Client: Which surface of the target does this nanobody cover?

Consultant: The target is a bacterial VOC domain-containing protein. The nanobody is modelled against a helix and the neighbouring loops, where acidic side chains lie among nonpolar ones. All structures and outcomes here are computed, not measured in an experiment.

Client: Here is the target: MIHHVQIACPEGAEDRMRAFYTGVLGWHELPKPPLLAARGGCWFAVPGGGELHVGVESDFRAARKAHPAFVVDIDAVGSALIQAGSPVRWADPAEIPGRGRFHTDDPVGNRLEFLEAER

And the starting nanobody: QVQLQESGGGLVQPGGSLRLSCAASGFSIANSRMSWVRQAPGEGREWVSSIRPFGGYKYYADSVKGRFTIARDNVKNTLYLLMDSLKSDDTAVYYCAKKKASLTRPSGPDYWGQGTQVTVSS

Predicted structure:
Amino acid sequence: MIHHVQIACPEGAEDRMRAFYTGVLGWHELPKPPLLAARGGCWFAVPGGGELHVGVESDFRAARKAHPAFVVDIDAVGSALIQAGSPVRWADPAEIPGRGRFHTDDPVGNRLEFLEAER
Amino acid sequence: QVQLQESGGGLVQPGGSLRLSCAASGFSIANSRMSWVRQAPGEGREWVSSIRPFGGYKYYADSVKGRFTIARDNVKNTLYLLMDSLKSDDTAVYYCAKKKASLTRPSGPDYWGQGTQVTVSS
Repeated sequence: MIHHVQIACPEGAEDRMRAFYTGVLGWHELPKPPLLAARGGCWFAVPGGGELHVGVESDFRAARKAHPAFVVDIDAVGSALIQAGSPVRWADPAEIPGRGRFHTDDPVGNRLEFLEAER
Repeated sequence: QVQLQESGGGLVQPGGSLRLSCAASGFSIANSRMSWVRQAPGEGREWVSSIRPFGGYKYYADSVKGRFTIARDNVKNTLYLLMDSLKSDDTAVYYCAKKKASLTRPSGPDYWGQGTQVTVSS
């Protein structure tokens, strides 16, 4: 069981991250402990459990391949992303038989993967 | 109110074929993730096949791939499972299931029918 995943954003991008993770995906923002809150960034509850932590990185560059993957209702999330103008890149169904999945990018270019629950 | 009613089960010889139907009411089957799930006596529920809304991608468990076909008729609002080359291991109650759409619940409550018995006798 993973407690949380850490990703990064540039300084000043926190409100764009909130607009995406809360405004588009519907994830609730979590309070940061006071000493950590002074560093910027934002934390979100992941549907089904766990947390996504967004930290500020002064020389931020999105990873080209490394990304977190989340179990979601991919049809609902995919539709919300399309309506918000985000890419939805469906994976070839033959790659993981029985599980639909797709990739997207958050507002600062972090790659994300979403896949449906296992049966 | 969402309702699912399965039919078409019965007794069949190994190697035989059946077509299961699931009549849906209270929602449009075209807009929903639909699944077939089976339960053999004394076992848990086993996912069999799913069909996605729009686009119609179809998914199958390895145990039934190549033998079973999921399909839907959006005009009749009915889901089908076409079962060929049946084996004794396919004996189970077969349930039609609907996924409840949710941004924040990856495995939201599914609605289930009452099931239809399929028995493959040796």

Consultant: Numbering runs sequentially along each chain, not by an antibody scheme. Edits are always in the binder, and each candidate is made from the best design so far, the parent sequence.

Client: Binder R33 in CDR1 forms a salt bridge with target E116 but sits near the like charge of target R119. A101 in CDR3 grazes target D73. True or false: R33→D/A101→H strengthens predicted binding.

Consultant: False; predicted binding gets weaker, and no reliable pose emerges. Aspartate might repel target E116, though either edit could be responsible.

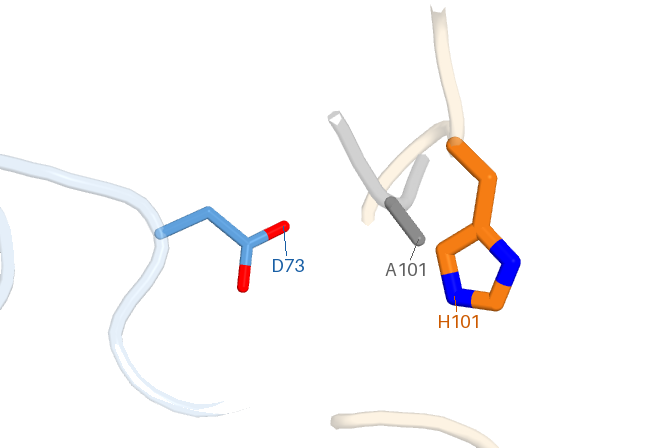
A101→H laid onto the parent's pose near target D73, with the old side chain gray, the new one orange and the target's residues blue. In every panel, a dashed line is a polar contact in that particular model; a bond that most other predictions lack is treated as absent in the text.

Client: Binder R52 in CDR2 lies against target I74 and W90 and pairs with target D75. In CDR3, S102 has a backbone hydrogen bond to target D73, and T104 skims target L25, G26, P47 and G48. With R52→H/S102→N/T104→H, is the binder predicted to become less sticky?

Consultant: Yes, less sticky, and its placement is uncertain. Histidine is shorter than arginine and mostly neutral, so it may forfeit the salt bridge.

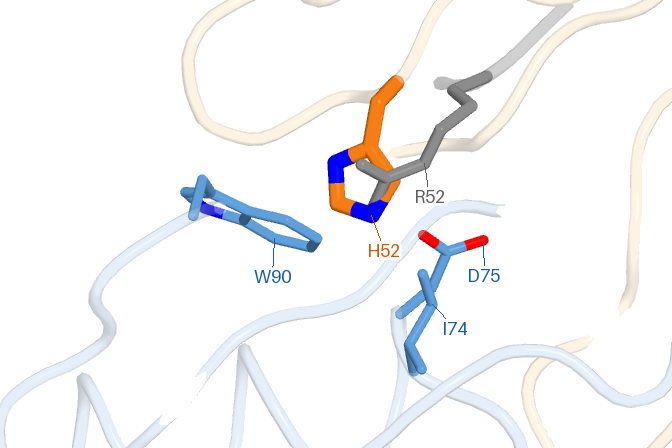
R52→H with target I74, D75 and W90.

Client: Evaluate R52→L/S102→N, which replaces the same partners of target D75 and D73 but keeps T104: better binder, worse or equivalent?

Consultant: A worse binder, by prediction, with no dependable contacts to inspect. Leucine could suit target I74 and W90, but it offers the aspartate no countercharge.

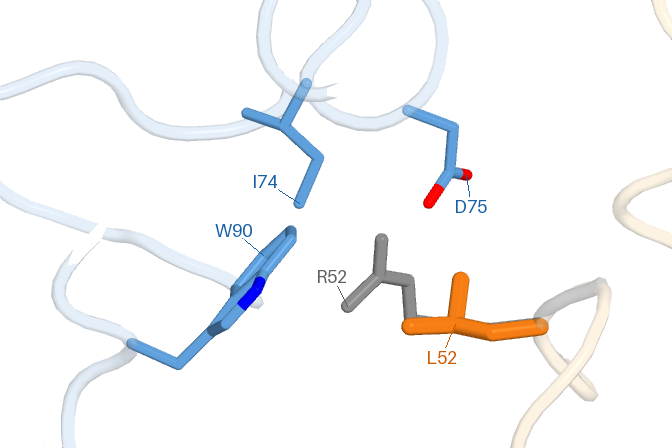
R52→L laid onto the parent's pose, with target I74, D75 and W90.

Client: Like R52, binder P53 contacts target D75. I'd welcome your opinion on whether R52→N/P53→N pushes affinity up or down.

Consultant: Down, in the prediction. The pose is unresolved, but removing both the charge and the proline's rigidity could loosen CDR2's hold on the helix.

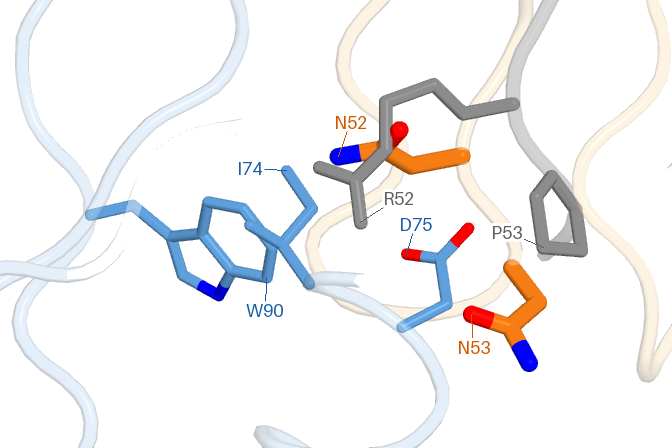
R52→N/P53→N with target I74, D75 and W90.

Client: In CDR3, P106 rests on target V71 and V72, while S102 bonds to target D73. True or false: S102→R/P106→F strengthens binding.

Consultant: False; computed binding weakens, without a clear docking arrangement. Arginine near an aspartate sounds attractive, but these larger side chains may not fit.

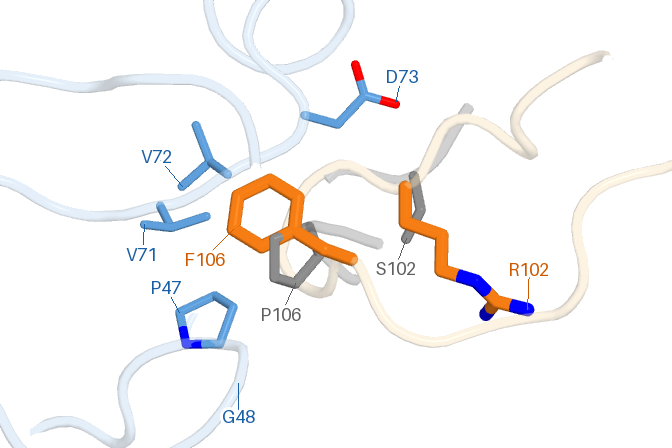
S102→R/P106→F laid onto the parent's pose, with target P47, G48, V71, V72 and D73.

Client: Binder K100 and A101 only brush target D73. With K100→Y/A101→Y, does the binder become less sticky?

Consultant: Yes, it is predicted to be less sticky, and it finds no convincing position. The rings may crowd CDR3, which also loses a positive charge near an acidic patch.

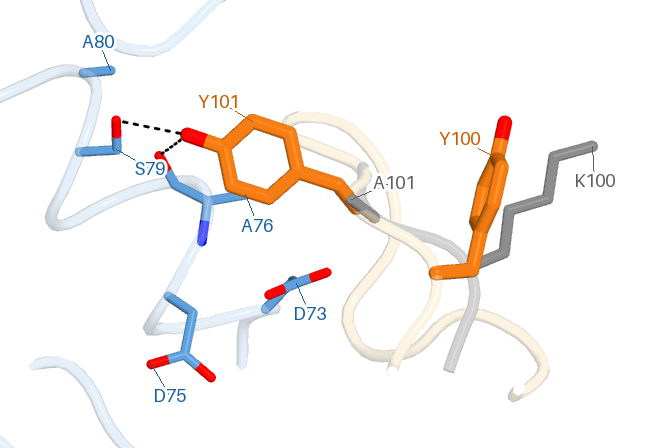
K100→Y/A101→Y with target D73, D75, A76, S79 and A80.

Client: Y59 in CDR2 covers target G98 and G100, and S102 has its bond to target D73. How does Y59→N/S102→R rate: better, worse or equivalent?

Consultant: Worse, as modelled, with the geometry left in doubt. Glycines expose backbone that a flat ring can lie on, and asparagine probably covers it less well. The edit at 102 may contribute too.

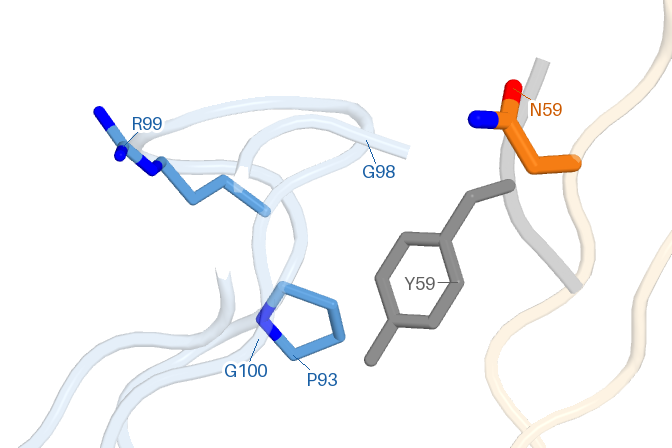
Y59→N with target P93, G98, R99 and G100.

Client: Binder R105 lightly touches target D73, and P106 meets target V71 and V72. Does R105→P/P106→L push affinity up or down?

Consultant: Expected affinity goes down. No trustworthy pose shows why, though shifting a proline along CDR3 could reshape the loop.

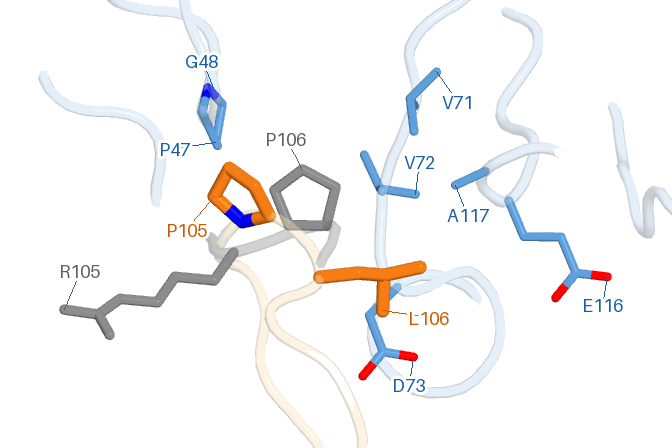
R105→P/P106→L with target P47, G48, V71, V72, D73, E116 and A117.

Client: R52→Q/A101→H replaces the salt bridge partner of target D75 and the alanine beside target D73. True or false: binding strengthens.

Consultant: False; predicted binding is weaker and the complex poorly defined, so the start remains the parent sequence. Every candidate replacing R52 fares worse, suggesting that its charge and reach matter, although each carries other edits.

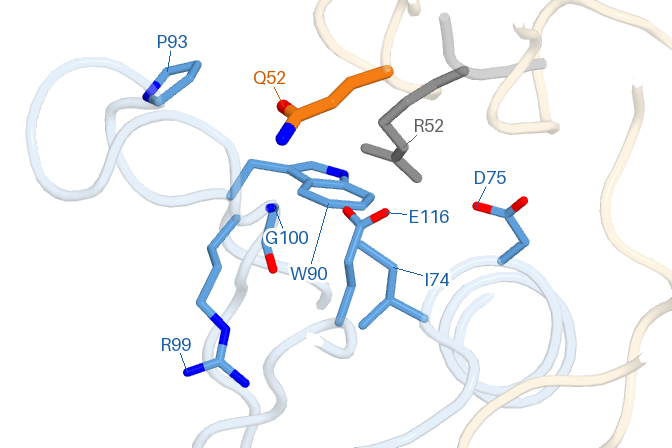
R52→Q with target I74, D75, W90, P93, R99, G100 and E116.

Client: Binder R33 sits by target E116 and R119, while G55 in CDR2 has no lasting contact. With R33→S/G55→N, does the binder become less sticky?

Consultant: No, it is predicted to be stickier, and becomes the parent sequence. S33 grazes target D75, and N55 grazes target W90. Binder R52 gains a salt bridge to target E116, Y57 meets target W90, and Y59 meets target R99. A small neutral residue at 33 may relieve repulsion from target R119 and let R52 take over target E116, without adding a negative charge as aspartate does. Neither edit is tested alone.

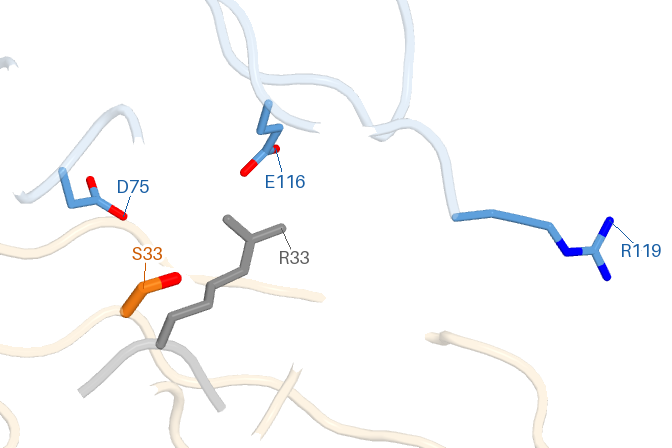
R33→S with target D75, E116 and R119.

Client: Binder T104 now skims target G26 and P47; I29 in CDR1 and D110 in CDR3 make no consistent contact. Evaluate I29→V/T104→M/D110→Y: better, worse or equivalent?

Consultant: A better binder, as computed, and all three edits carry forward. M104 settles against target P47 and P106 gains target G48, while Y57 loses target W90. Methionine's flexible, nonpolar reach plausibly suits the proline ring. V29 and Y110 still lack steady contacts, so any contribution from them is unexplained.

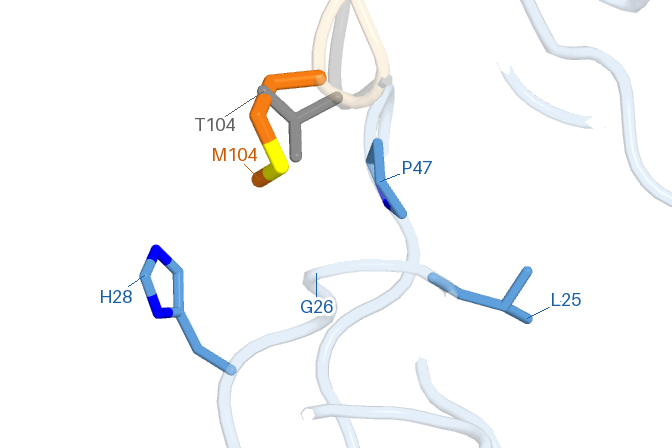
T104→M with target L25, G26, H28 and P47.

Client: Binder Y59 now spans target P93, G98, R99 and G100, and L103 in CDR3 lies on target A76 and V77. In your opinion, does Y59→L/L103→T move affinity up or down?

Consultant: Far down, in the prediction, leaving no credible pose. Losing a broad ring and shortening a hydrophobic side chain may strip packing from both patches.

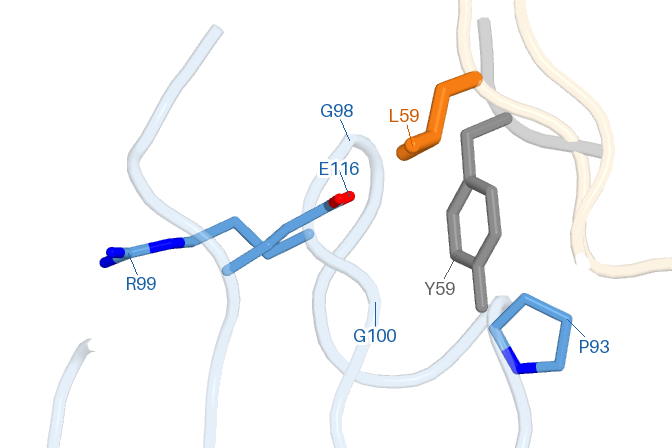
Y59→L with target P93, G98, R99, G100 and E116.

Client: True or false: Y59→F/L103→W, at those same loop and helix contacts, strengthens binding.

Consultant: False; modelled binding gets much weaker, and the binder cannot be placed with confidence. Tryptophan may be too bulky against the helix, or the tyrosine hydroxyl may matter; this candidate cannot separate the two.

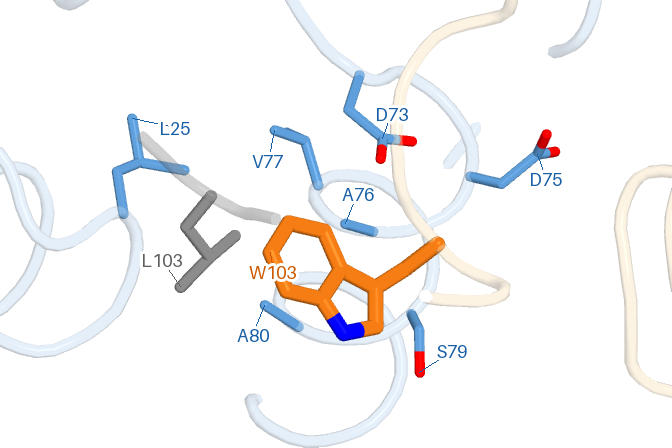
L103→W laid onto the parent's pose, with target L25, D73, D75, A76, V77, S79 and A80.

Client: In the parent sequence, N55 rests against target W90, Y57 against target P93 and M104 against target P47. With N55→F/Y57→V/M104→L, is the binder less sticky?

Consultant: Yes, far less sticky by prediction. Only glancing contacts remain at these positions: F55 with target I82 and W90, V57 with target P93, and L104 with target G26 and P47. Binder K99 gains a salt bridge to target D75, apparently too little compensation. Shape seems to count for more than hydrophobicity alone.

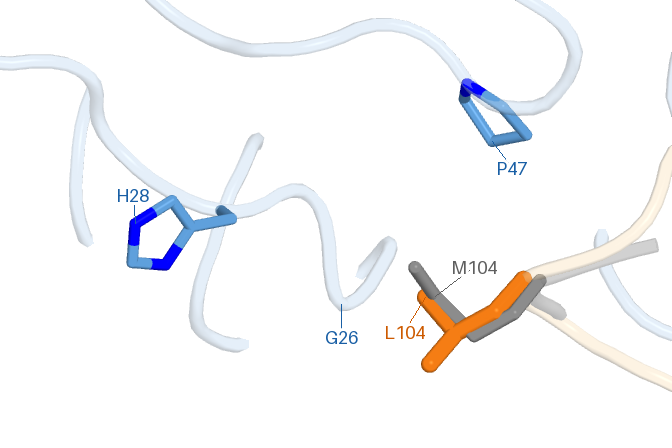
M104→L with target G26, H28 and P47.

Client: F54 in CDR2 contacts target S79, and G108 in CDR3 has no stable partner. Evaluate F54→M/G108→P: better, worse or equivalent?

Consultant: Better, as predicted, making this the parent sequence. M54 spreads across target D75, G78, S79 and W90, and P108 meets target D73. Binder K99 lies against target D75 and forms a salt bridge with it. L103 trades target A76 for target L25, and P106 loses target V72. Methionine may follow the helix surface better than a rigid ring, and proline may steady CDR3; the credit cannot be divided.

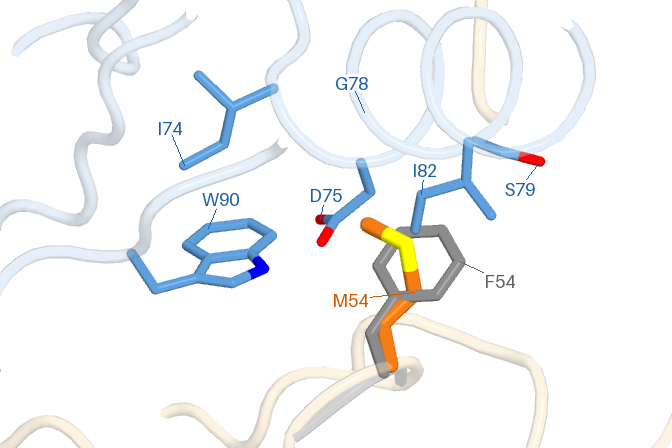
F54→M with target I74, D75, G78, S79, I82 and W90.

Client: Binder L103 sits on target L25 and V77, S107 brushes target A117, and P108 contacts target D73. What is your view of L103→D/S107→Q/P108→L: affinity up or down?

Consultant: Computed affinity goes sharply down. D103 holds no steady contact, while Q107 and L108 merely skim target A117 and D73, respectively. Binder M104 picks up target A76 and V77, and P106 regains target V72, but K99 loses its packing against target D73 and D75, and S102 its hydrogen bond. A carboxylate is probably unwelcome on that nonpolar patch, and together with the lost proline may rearrange CDR3.

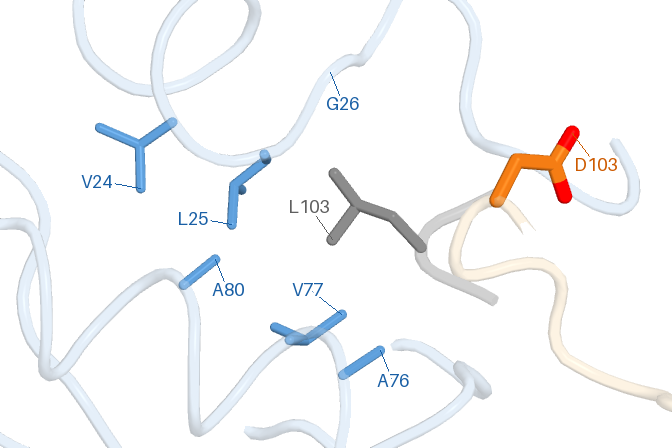
L103→D with target V24, L25, G26, A76, V77 and A80.

Client: Binder N55 meets target W90, M104 covers target G26 and P47, and P106 lies on target P47, G48 and V71. True or false: N55→G/M104→T/P106→Y strengthens binding.

Consultant: False; predicted binding is far weaker. G55 loses steady contact and T104 keeps only target G26, although Y106 retains the proline's partners. Binder M54 loses target W90, and R52 its packing against target D75. The two reversions probably thin the interface, but a cost from the tyrosine cannot be excluded.

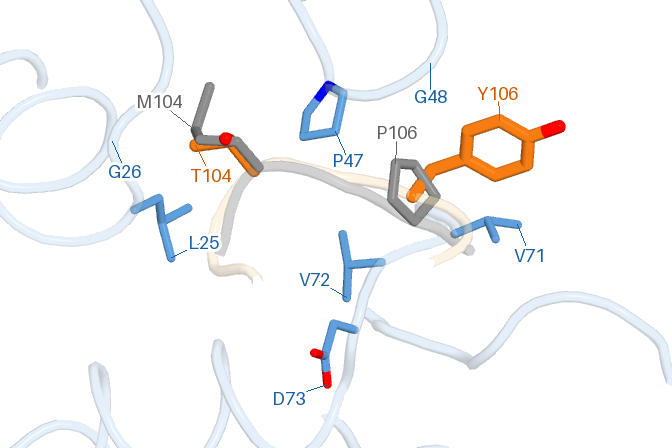
M104→T/P106→Y with target L25, G26, P47, G48, V71, V72 and D73.

Client: Which design comes out best overall?

Consultant: The one carrying I29→V/R33→S/F54→M/G55→N/T104→M/G108→P/D110→Y. It is predicted to bind far better than the start, with a confidently modelled interface.

Its sequence is: QVQLQESGGGLVQPGGSLRLSCAASGFSVANSSMSWVRQAPGEGREWVSSIRPMNGYKYYADSVKGRFTIARDNVKNTLYLLMDSLKSDDTAVYYCAKKKASLMRPSPPYYWGQGTQVTVSS

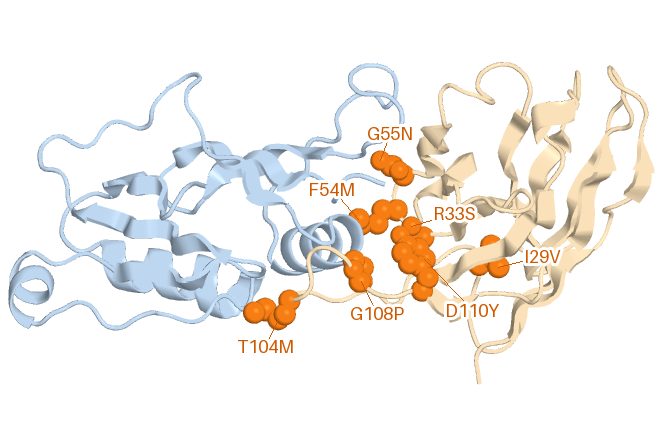
The whole final complex, with the target pale blue, the binder pale orange and side chains that differ from the start as orange spheres.

Client: So what does this target want from a binder?

Consultant: The predictions favor long positive side chains facing its acids: binder R52 for target D75 and E116, and binder K99 for target D73 and D75. Position 33 seems best small and neutral.

Around those charges they favor closely fitted packing. In CDR2, that means flexible M54 on the helix, N55 against target W90, and tyrosines at 57 and 59 over the target loop from P93 to G100. In CDR3, it means small S102 with its backbone bond to target D73, a medium hydrophobic residue at 103 for target L25 and V77, methionine at 104 reaching target P47, and prolines at 106 and 108.

They disfavor candidates that replace R52, shrink the CDR2 tyrosines, enlarge binder positions 100 to 102, swap out the interface prolines, or make 103 polar, charged or very bulky. Since every candidate combines edits, each preference for a single position remains an inference.